Biochemist: The target is LYR motif-containing protein 2, from Mesangiospermae.

Target sequence: MVVSFDLQDFIIRARVLKLYRQALRTARRAPPHARAELRQTIRQEIENNRNCNDRQRVRFLISEGLQRLKGLNEMFDMQGHS

Starting minibinder sequence: SKEQIEFLKKKKEKYKKEIKEGTKAAKEEIKKIEASGDKDAEKEIKGVEFRNSQNVIFKALDIAAVEKALEKAEEEEAAAQ

Modelled complex:
Amino acid sequence: MVVSFDLQDFIIRARVLKLYRQALRTARRAPPHARAELRQTIRQEIENNRNCNDRQRVRFLISEGLQRLKGLNEMFDMQGHS
Amino acid sequence: SKEQIEFLKKKKEKYKKEIKEGTKAAKEEIKKIEASGDKDAEKEIKGVEFRNSQNVIFKALDIAAVEKALEKAEEEEAAAQ
């Protein structure tokens, strides 16, 4: 059976996964005592949102999330270079 | 400085409060959607959950950045003693 292919849903899901992988990478920059809880929190939220299907809201939130990650990584970069 | 340390501690607590309040607001919004009888309720609820999940994730990362800044500020204060 050929299921109706929706390329936009596929692209959005790939972008959500990429956003969360980047969030997990940024979480590694946390102080050692906070890393495990932070990664657990992020993984729990990833699982909670596997099936979100509101394309317009998800697109907006992906863009917002990427900007937030860029700012956070720049903040960590500045703290490391003091 | 002790003033910088106090400011960072307050900022950390502010982010923790925002996570808690945001999650409470999301739960209240979901209850309203469920009560509405809207056929699209499931879609709307998942969208609210997604927005709250981003709020939780990014505020948790903000807390981690504040904790790293606190660690450095406390080291500098101790070195100045």

Structural biologist: Every structure and outcome here is a computed prediction rather than a measurement.

Biochemist: The first trial puts A65→V into the binder. What happens?

Structural biologist: The modelled interface improves, and this becomes the running best. Alanine at this spot in the binder's second helix rests against target M75 and F76, with its backbone hydrogen-bonded to Q79. Valine keeps all of that, so its extra carbons probably fill the hydrophobic patch more snugly.

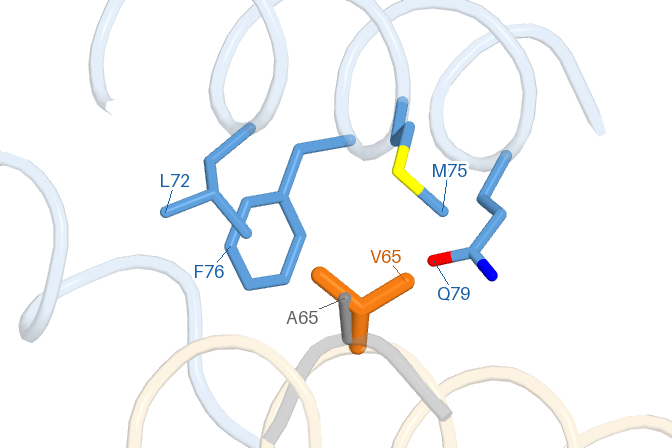
A65→V, with the old side chain in gray, the new one in orange, and target L72, M75, F76 and Q79 in blue. Only one of the repeated predictions is pictured each time, with dashes for its possible hydrogen bonds; the description keeps to bonds found in a majority of the models.

Biochemist: What about Q54→V?

Structural biologist: It scores far below the running best. Glutamine lies against target L61 and hydrogen-bonds to its backbone, whereas valine only grazes that residue. The short, branched side chain seems to lack the necessary reach.

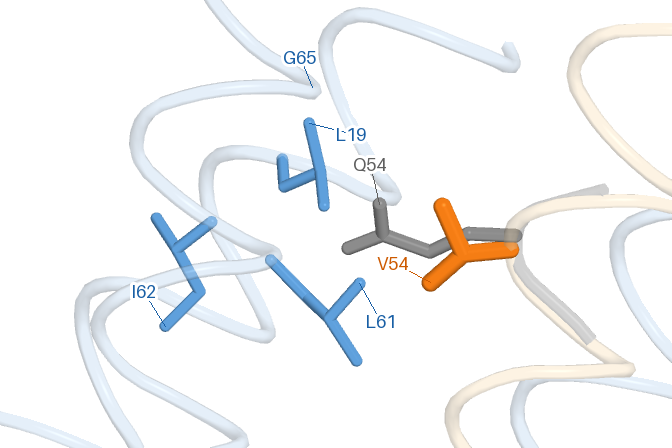
Q54→V beside target L19, L61, I62 and G65.

Biochemist: How does S53→R fare?

Structural biologist: The modelled interface deteriorates sharply. Serine hydrogen-bonds to target E45 and N49. Arginine loses those bonds and leans on E45 and N48 without forming a salt bridge, while binder R51 ends up near the similarly charged target R57. A long, positive side chain may be hard to accommodate here, even beside an acid.

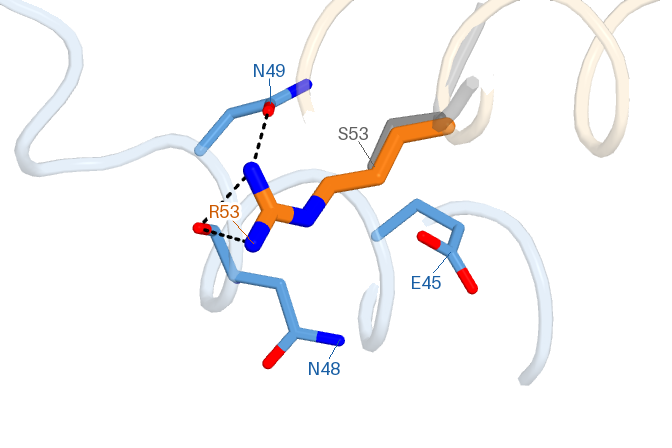
S53→R with target E45, N48 and N49.

Biochemist: And K46→N?

Structural biologist: That is predicted to be neutral, so the running best keeps its lysine. K46 only brushes target N51 and N53. Asparagine settles against target C52, and binder K72 gains a hydrogen bond to the backbone of target S82, but these contacts bring no clear advantage.

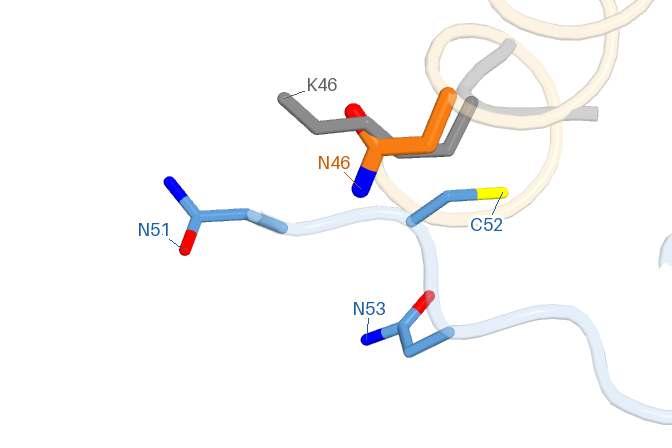
K46→N near target N51, C52 and N53.

Biochemist: What does the pair F58→Y/L61→V do?

Structural biologist: It scores far below the running best, and the binder cannot be placed reliably. Beforehand, binder F58 sits against target G65, R68, L69 and L72, and binder L61 against target T26, A27, L38 and L72. Adding a hydroxyl to one and shortening the other could spoil this largely nonpolar fit, though their effects cannot be separated.

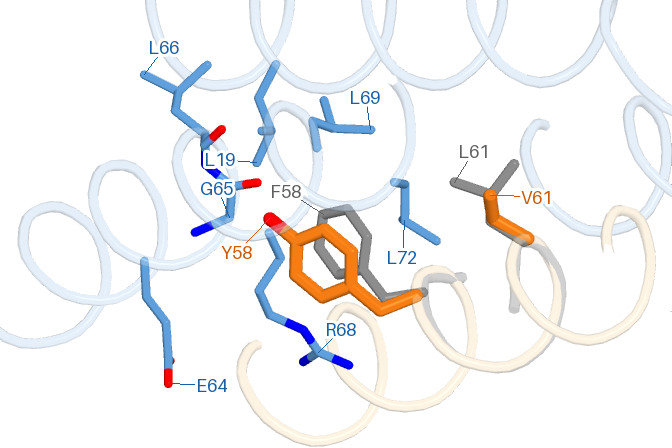
F58→Y/L61→V laid onto the earlier design's pose, with target residues including G65, R68, L69 and L72.

Biochemist: How about V65→F/K68→M?

Structural biologist: The pair is predicted to be deleterious and is set aside. Phenylalanine contacts target M75, F76 and Q79, but lacks valine's backbone hydrogen bond to Q79. Methionine keeps lysine's target partners, P31, F76 and Q79, and binder K72 gains a hydrogen bond to the Q79 backbone. The bulkier ring, the lost charge or both could be responsible.

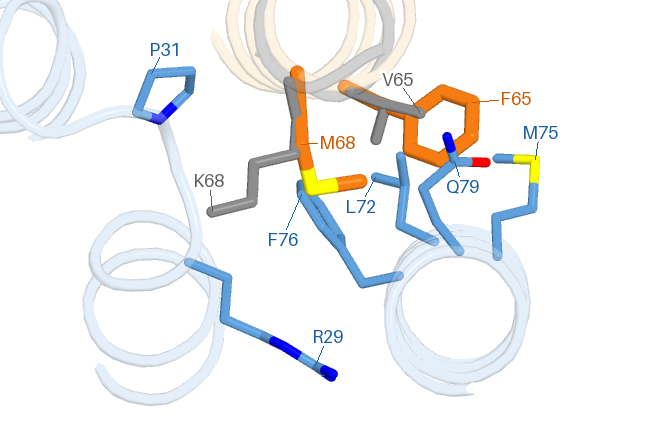
V65→F/K68→M among target P31, M75, F76 and Q79.

Biochemist: What comes of V56→A?

Structural biologist: The modelled interface deteriorates, so valine stays. It presses against target E45, which alanine hardly reaches, suggesting that even a charged residue offers useful packing surface. Elsewhere, binder E67 gains a hydrogen bond to target H33, while binder R51 approaches target R57, a possible repulsion.

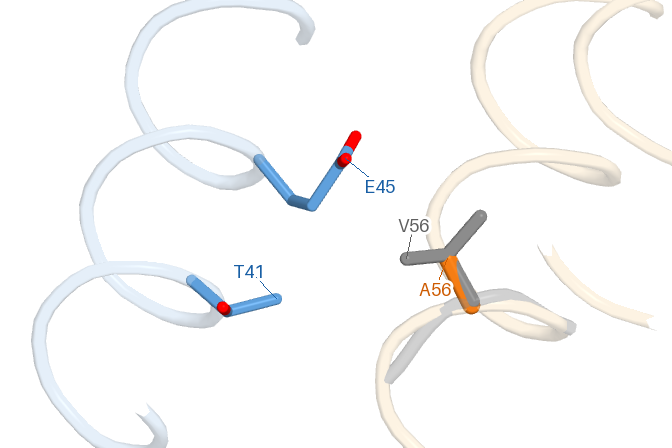
V56→A next to target T41 and E45.

Biochemist: The next trial is K46→H/R51→P. How does it compare?

Structural biologist: It scores far below the running best, with no dependable binding arrangement. K46 has only glancing contacts, but R51 lies on target L61 and forms a salt bridge with target E64. Proline cannot make that bridge and lacks the backbone NH that a helix uses for hydrogen bonding. It is the likelier cause, although it is not tested alone.

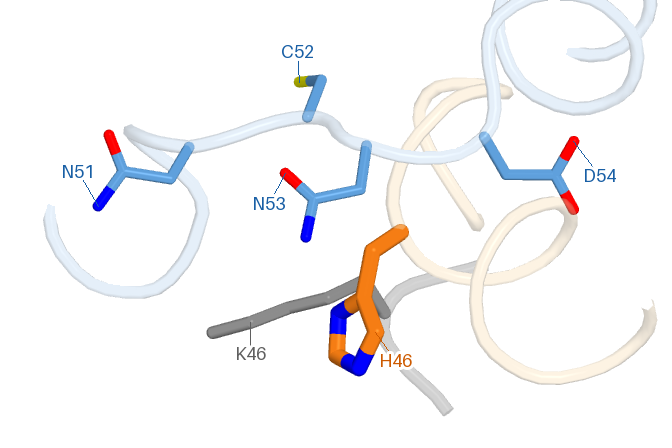
K46→H, from the variant laid onto the earlier design's pose, with target N51, C52, N53 and D54.

Biochemist: And E42→Q/K68→M?

Structural biologist: This is predicted to be deleterious, and neither mutation is kept. Binder position 42 has no stable target contact in either form. Methionine again meets target P31, F76 and Q79, but binder V65 loses its backbone hydrogen bond to Q79. Both trials containing K68→M lose that bond, which hints that lysine helps maintain the local geometry.

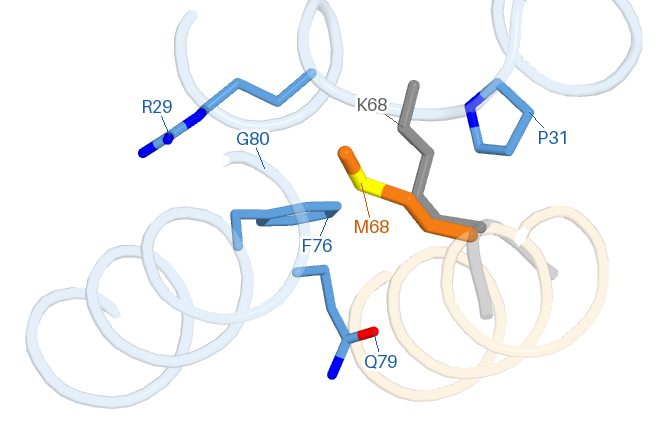
K68→M with target R29, P31, F76, Q79 and G80.

Biochemist: What happens with F50→Y/L61→W?

Structural biologist: The modelled interface deteriorates severely, leaving the binder's placement uncertain. In the running best, F50 nestles among target V16, Y20, N49, C52, V58 and L61, while binder L61 fits against target T26, A27, L38 and L72. Both replacements are larger and add a polar group, so either could crowd a closely fitted site.

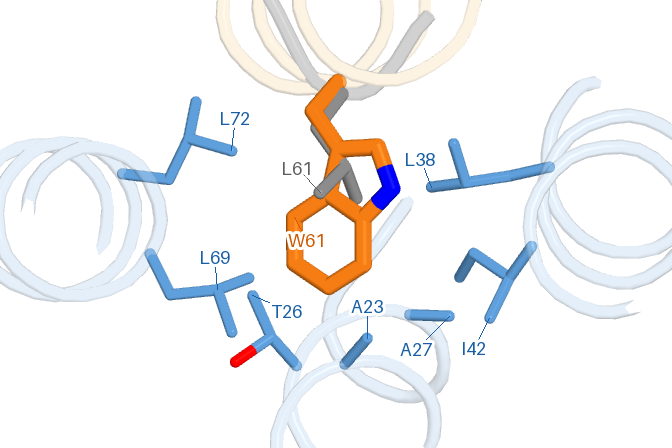
Binder L61→W amid target residues including T26, A27, L38 and L72.

Biochemist: How does F58→I/A64→L turn out?

Structural biologist: It scores far below the running best and gives no trustworthy pose. Isoleucine removes the flat ring lying across target G65, R68, L69 and L72, and leucine adds bulk where binder A64 meets target A30. Lost packing and crowding are both plausible, but there are no reliable new contacts to distinguish them.

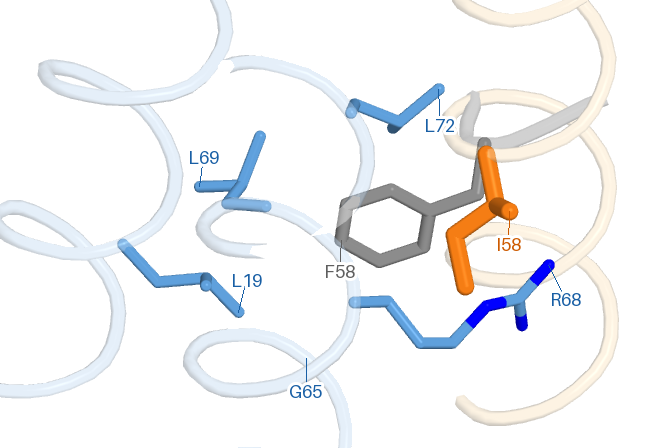
F58→I, from the variant laid onto the earlier design's pose, with target L19, G65, R68, L69 and L72.

Biochemist: What about S53→G/Q54→L?

Structural biologist: The pair is predicted to be beneficial and joins V65 in the running best. Leucine gives up glutamine's hydrogen bond but stays against target L61 and also reaches target L19. Glycine loses serine's hydrogen bonds and merely skims target E45 and N49. Target R57 gains a salt bridge with binder E44, though the positive binder R51 also comes close.

Compared with the earlier valine, leucine suggests that position 54 needs reach more than polarity. Likewise, arginine's trouble at 53 may be size or charge more than lost hydrogen bonds. Still, neither mutation can take the credit alone.

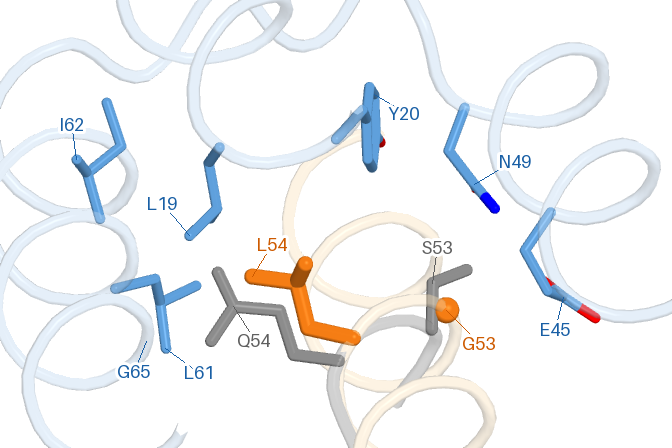
S53→G/Q54→L with target residues including L19, E45, N49 and L61.

Biochemist: What does E49→Y/K72→D do?

Structural biologist: It scores about level with the running best and is not carried forward. Binder position 49 only brushes target N49 either way. K72 hydrogen-bonds to target S82, whereas aspartate just grazes Q79. Binder F50 gains packing and a backbone hydrogen bond with target N49, while binder E44, L61 and K68 lose their respective contacts with target R57, A23 and F76. These shifts may roughly cancel.

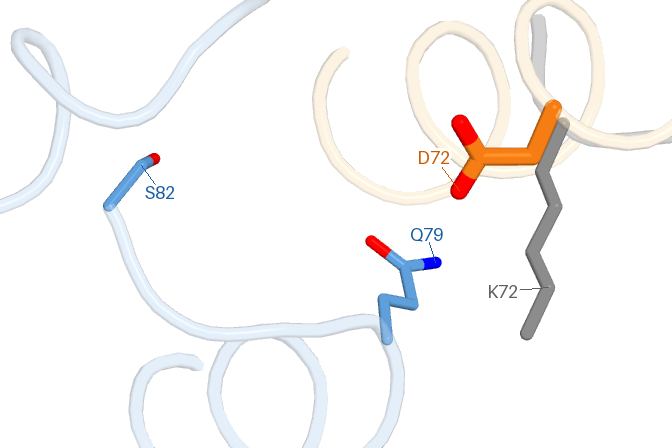
K72→D beside target Q79 and S82.

Biochemist: And F58→H/L61→Y?

Structural biologist: That is predicted to be strongly deleterious, and no credible pose emerges. Histidine puts a smaller, more polar ring where F58 covers target G65, R68 and L69. Tyrosine brings a bulky ring to binder L61's site among target A23, T26, A27, L38 and L72. Either could upset the hydrophobic fit, and the original residues stay.

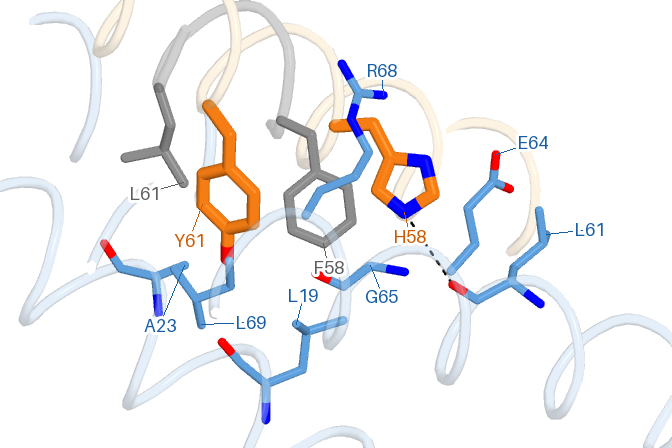
Binder F58→H/L61→Y with target residues including A23, G65, R68 and L69.

Biochemist: How does K43→R/K46→S fare?

Structural biologist: It scores above the running best and replaces it. Arginine keeps lysine's contact with target D54 and extends to N53. Where K46 scarcely meets target N51 and C52, serine tucks against C52 and hydrogen-bonds to both the backbone and side chain of N53. Binder F50 gains a backbone hydrogen bond to target N49, although binder E44 loses its salt bridge with target R57. A small hydroxyl seems suited to this polar target loop, but arginine may contribute too.

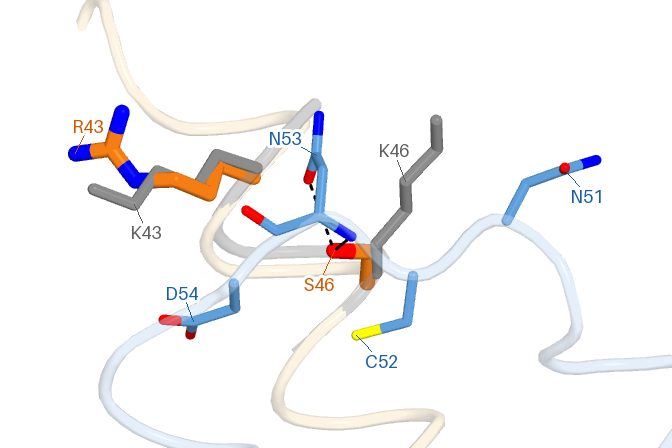
K43→R/K46→S alongside target N51, C52, N53 and D54.

Biochemist: What comes of F58→I/E67→Q?

Structural biologist: The modelled interface deteriorates greatly, so both are dropped. Of phenylalanine's target partners G65, R68 and L69, isoleucine retains only R68. Glutamine trades E67's contact with target P31 for a faint touch on H33, and binder E71 takes over at P31. Binder K59 no longer sits near the like charge of target R68, but any relief appears insufficient. Losing the ring is the likelier explanation, though position 58 is never changed alone.

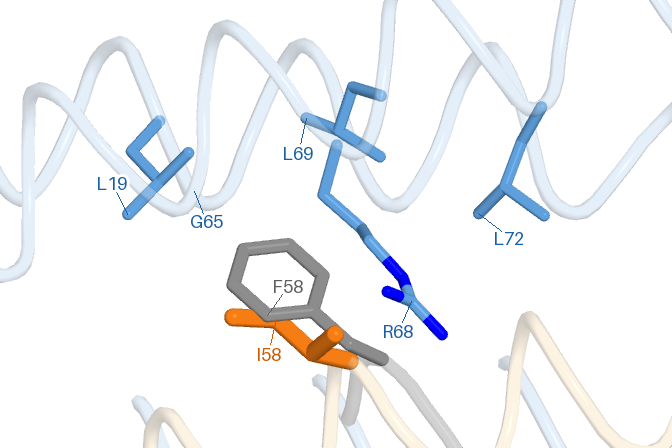
F58→I facing target L19, G65, R68, L69 and L72.

Biochemist: Which design is best overall?

Structural biologist: The one carrying K43→R/K46→S/S53→G/Q54→L/A65→V. It scores far above the starting design, and its interface is predicted with confidence.

Final sequence: SKEQIEFLKKKKEKYKKEIKEGTKAAKEEIKKIEASGDKDAEREISGVEFRNGLNVIFKALDIAVVEKALEKAEEEEAAAQ

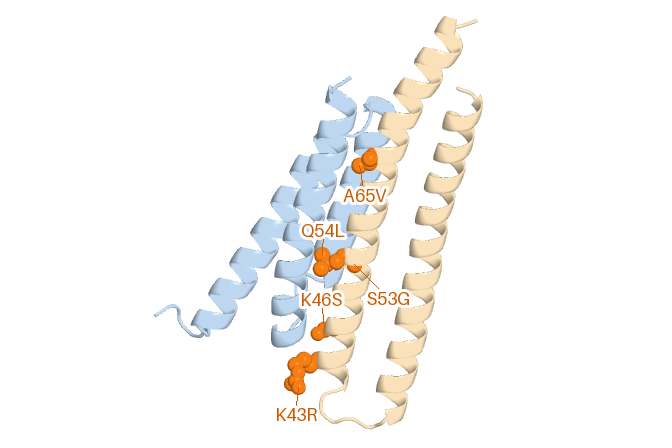
The whole final complex, with the target in pale blue, the binder in pale orange, and side chains that differ from the start as orange spheres.

Biochemist: So what does this target want from a binder?

Structural biologist: The predictions favor a closely fitted hydrophobic face along the binder's second helix. Binder F50 sits on target V16, C52, V58 and L61; binder L54 reaches target L19 and L61; binder F58 covers target G65, R68 and L69; and binder L61 meets target T26, A27, L38 and L72. Valine is preferred to alanine both at 56, against target E45, and at 65, against target M75 and F76. Binder I57 contacts target Y20, I42 and E45, and binder D62 forms a salt bridge with target R68, though neither position is varied.

Around that core, they favor R43 together with a small hydrogen-bonding S46 at the target's C52 to D54 loop, a small residue at 53, and lysine at 68 beside target P31, F76 and Q79.

They argue against arginine at 53 and valine at 54. With less certainty, because the evidence comes from paired mutations, they also discourage proline at 51, methionine at 68, bulky residues at 64 or 65, and the replacements tried for binder F50, F58 and L61.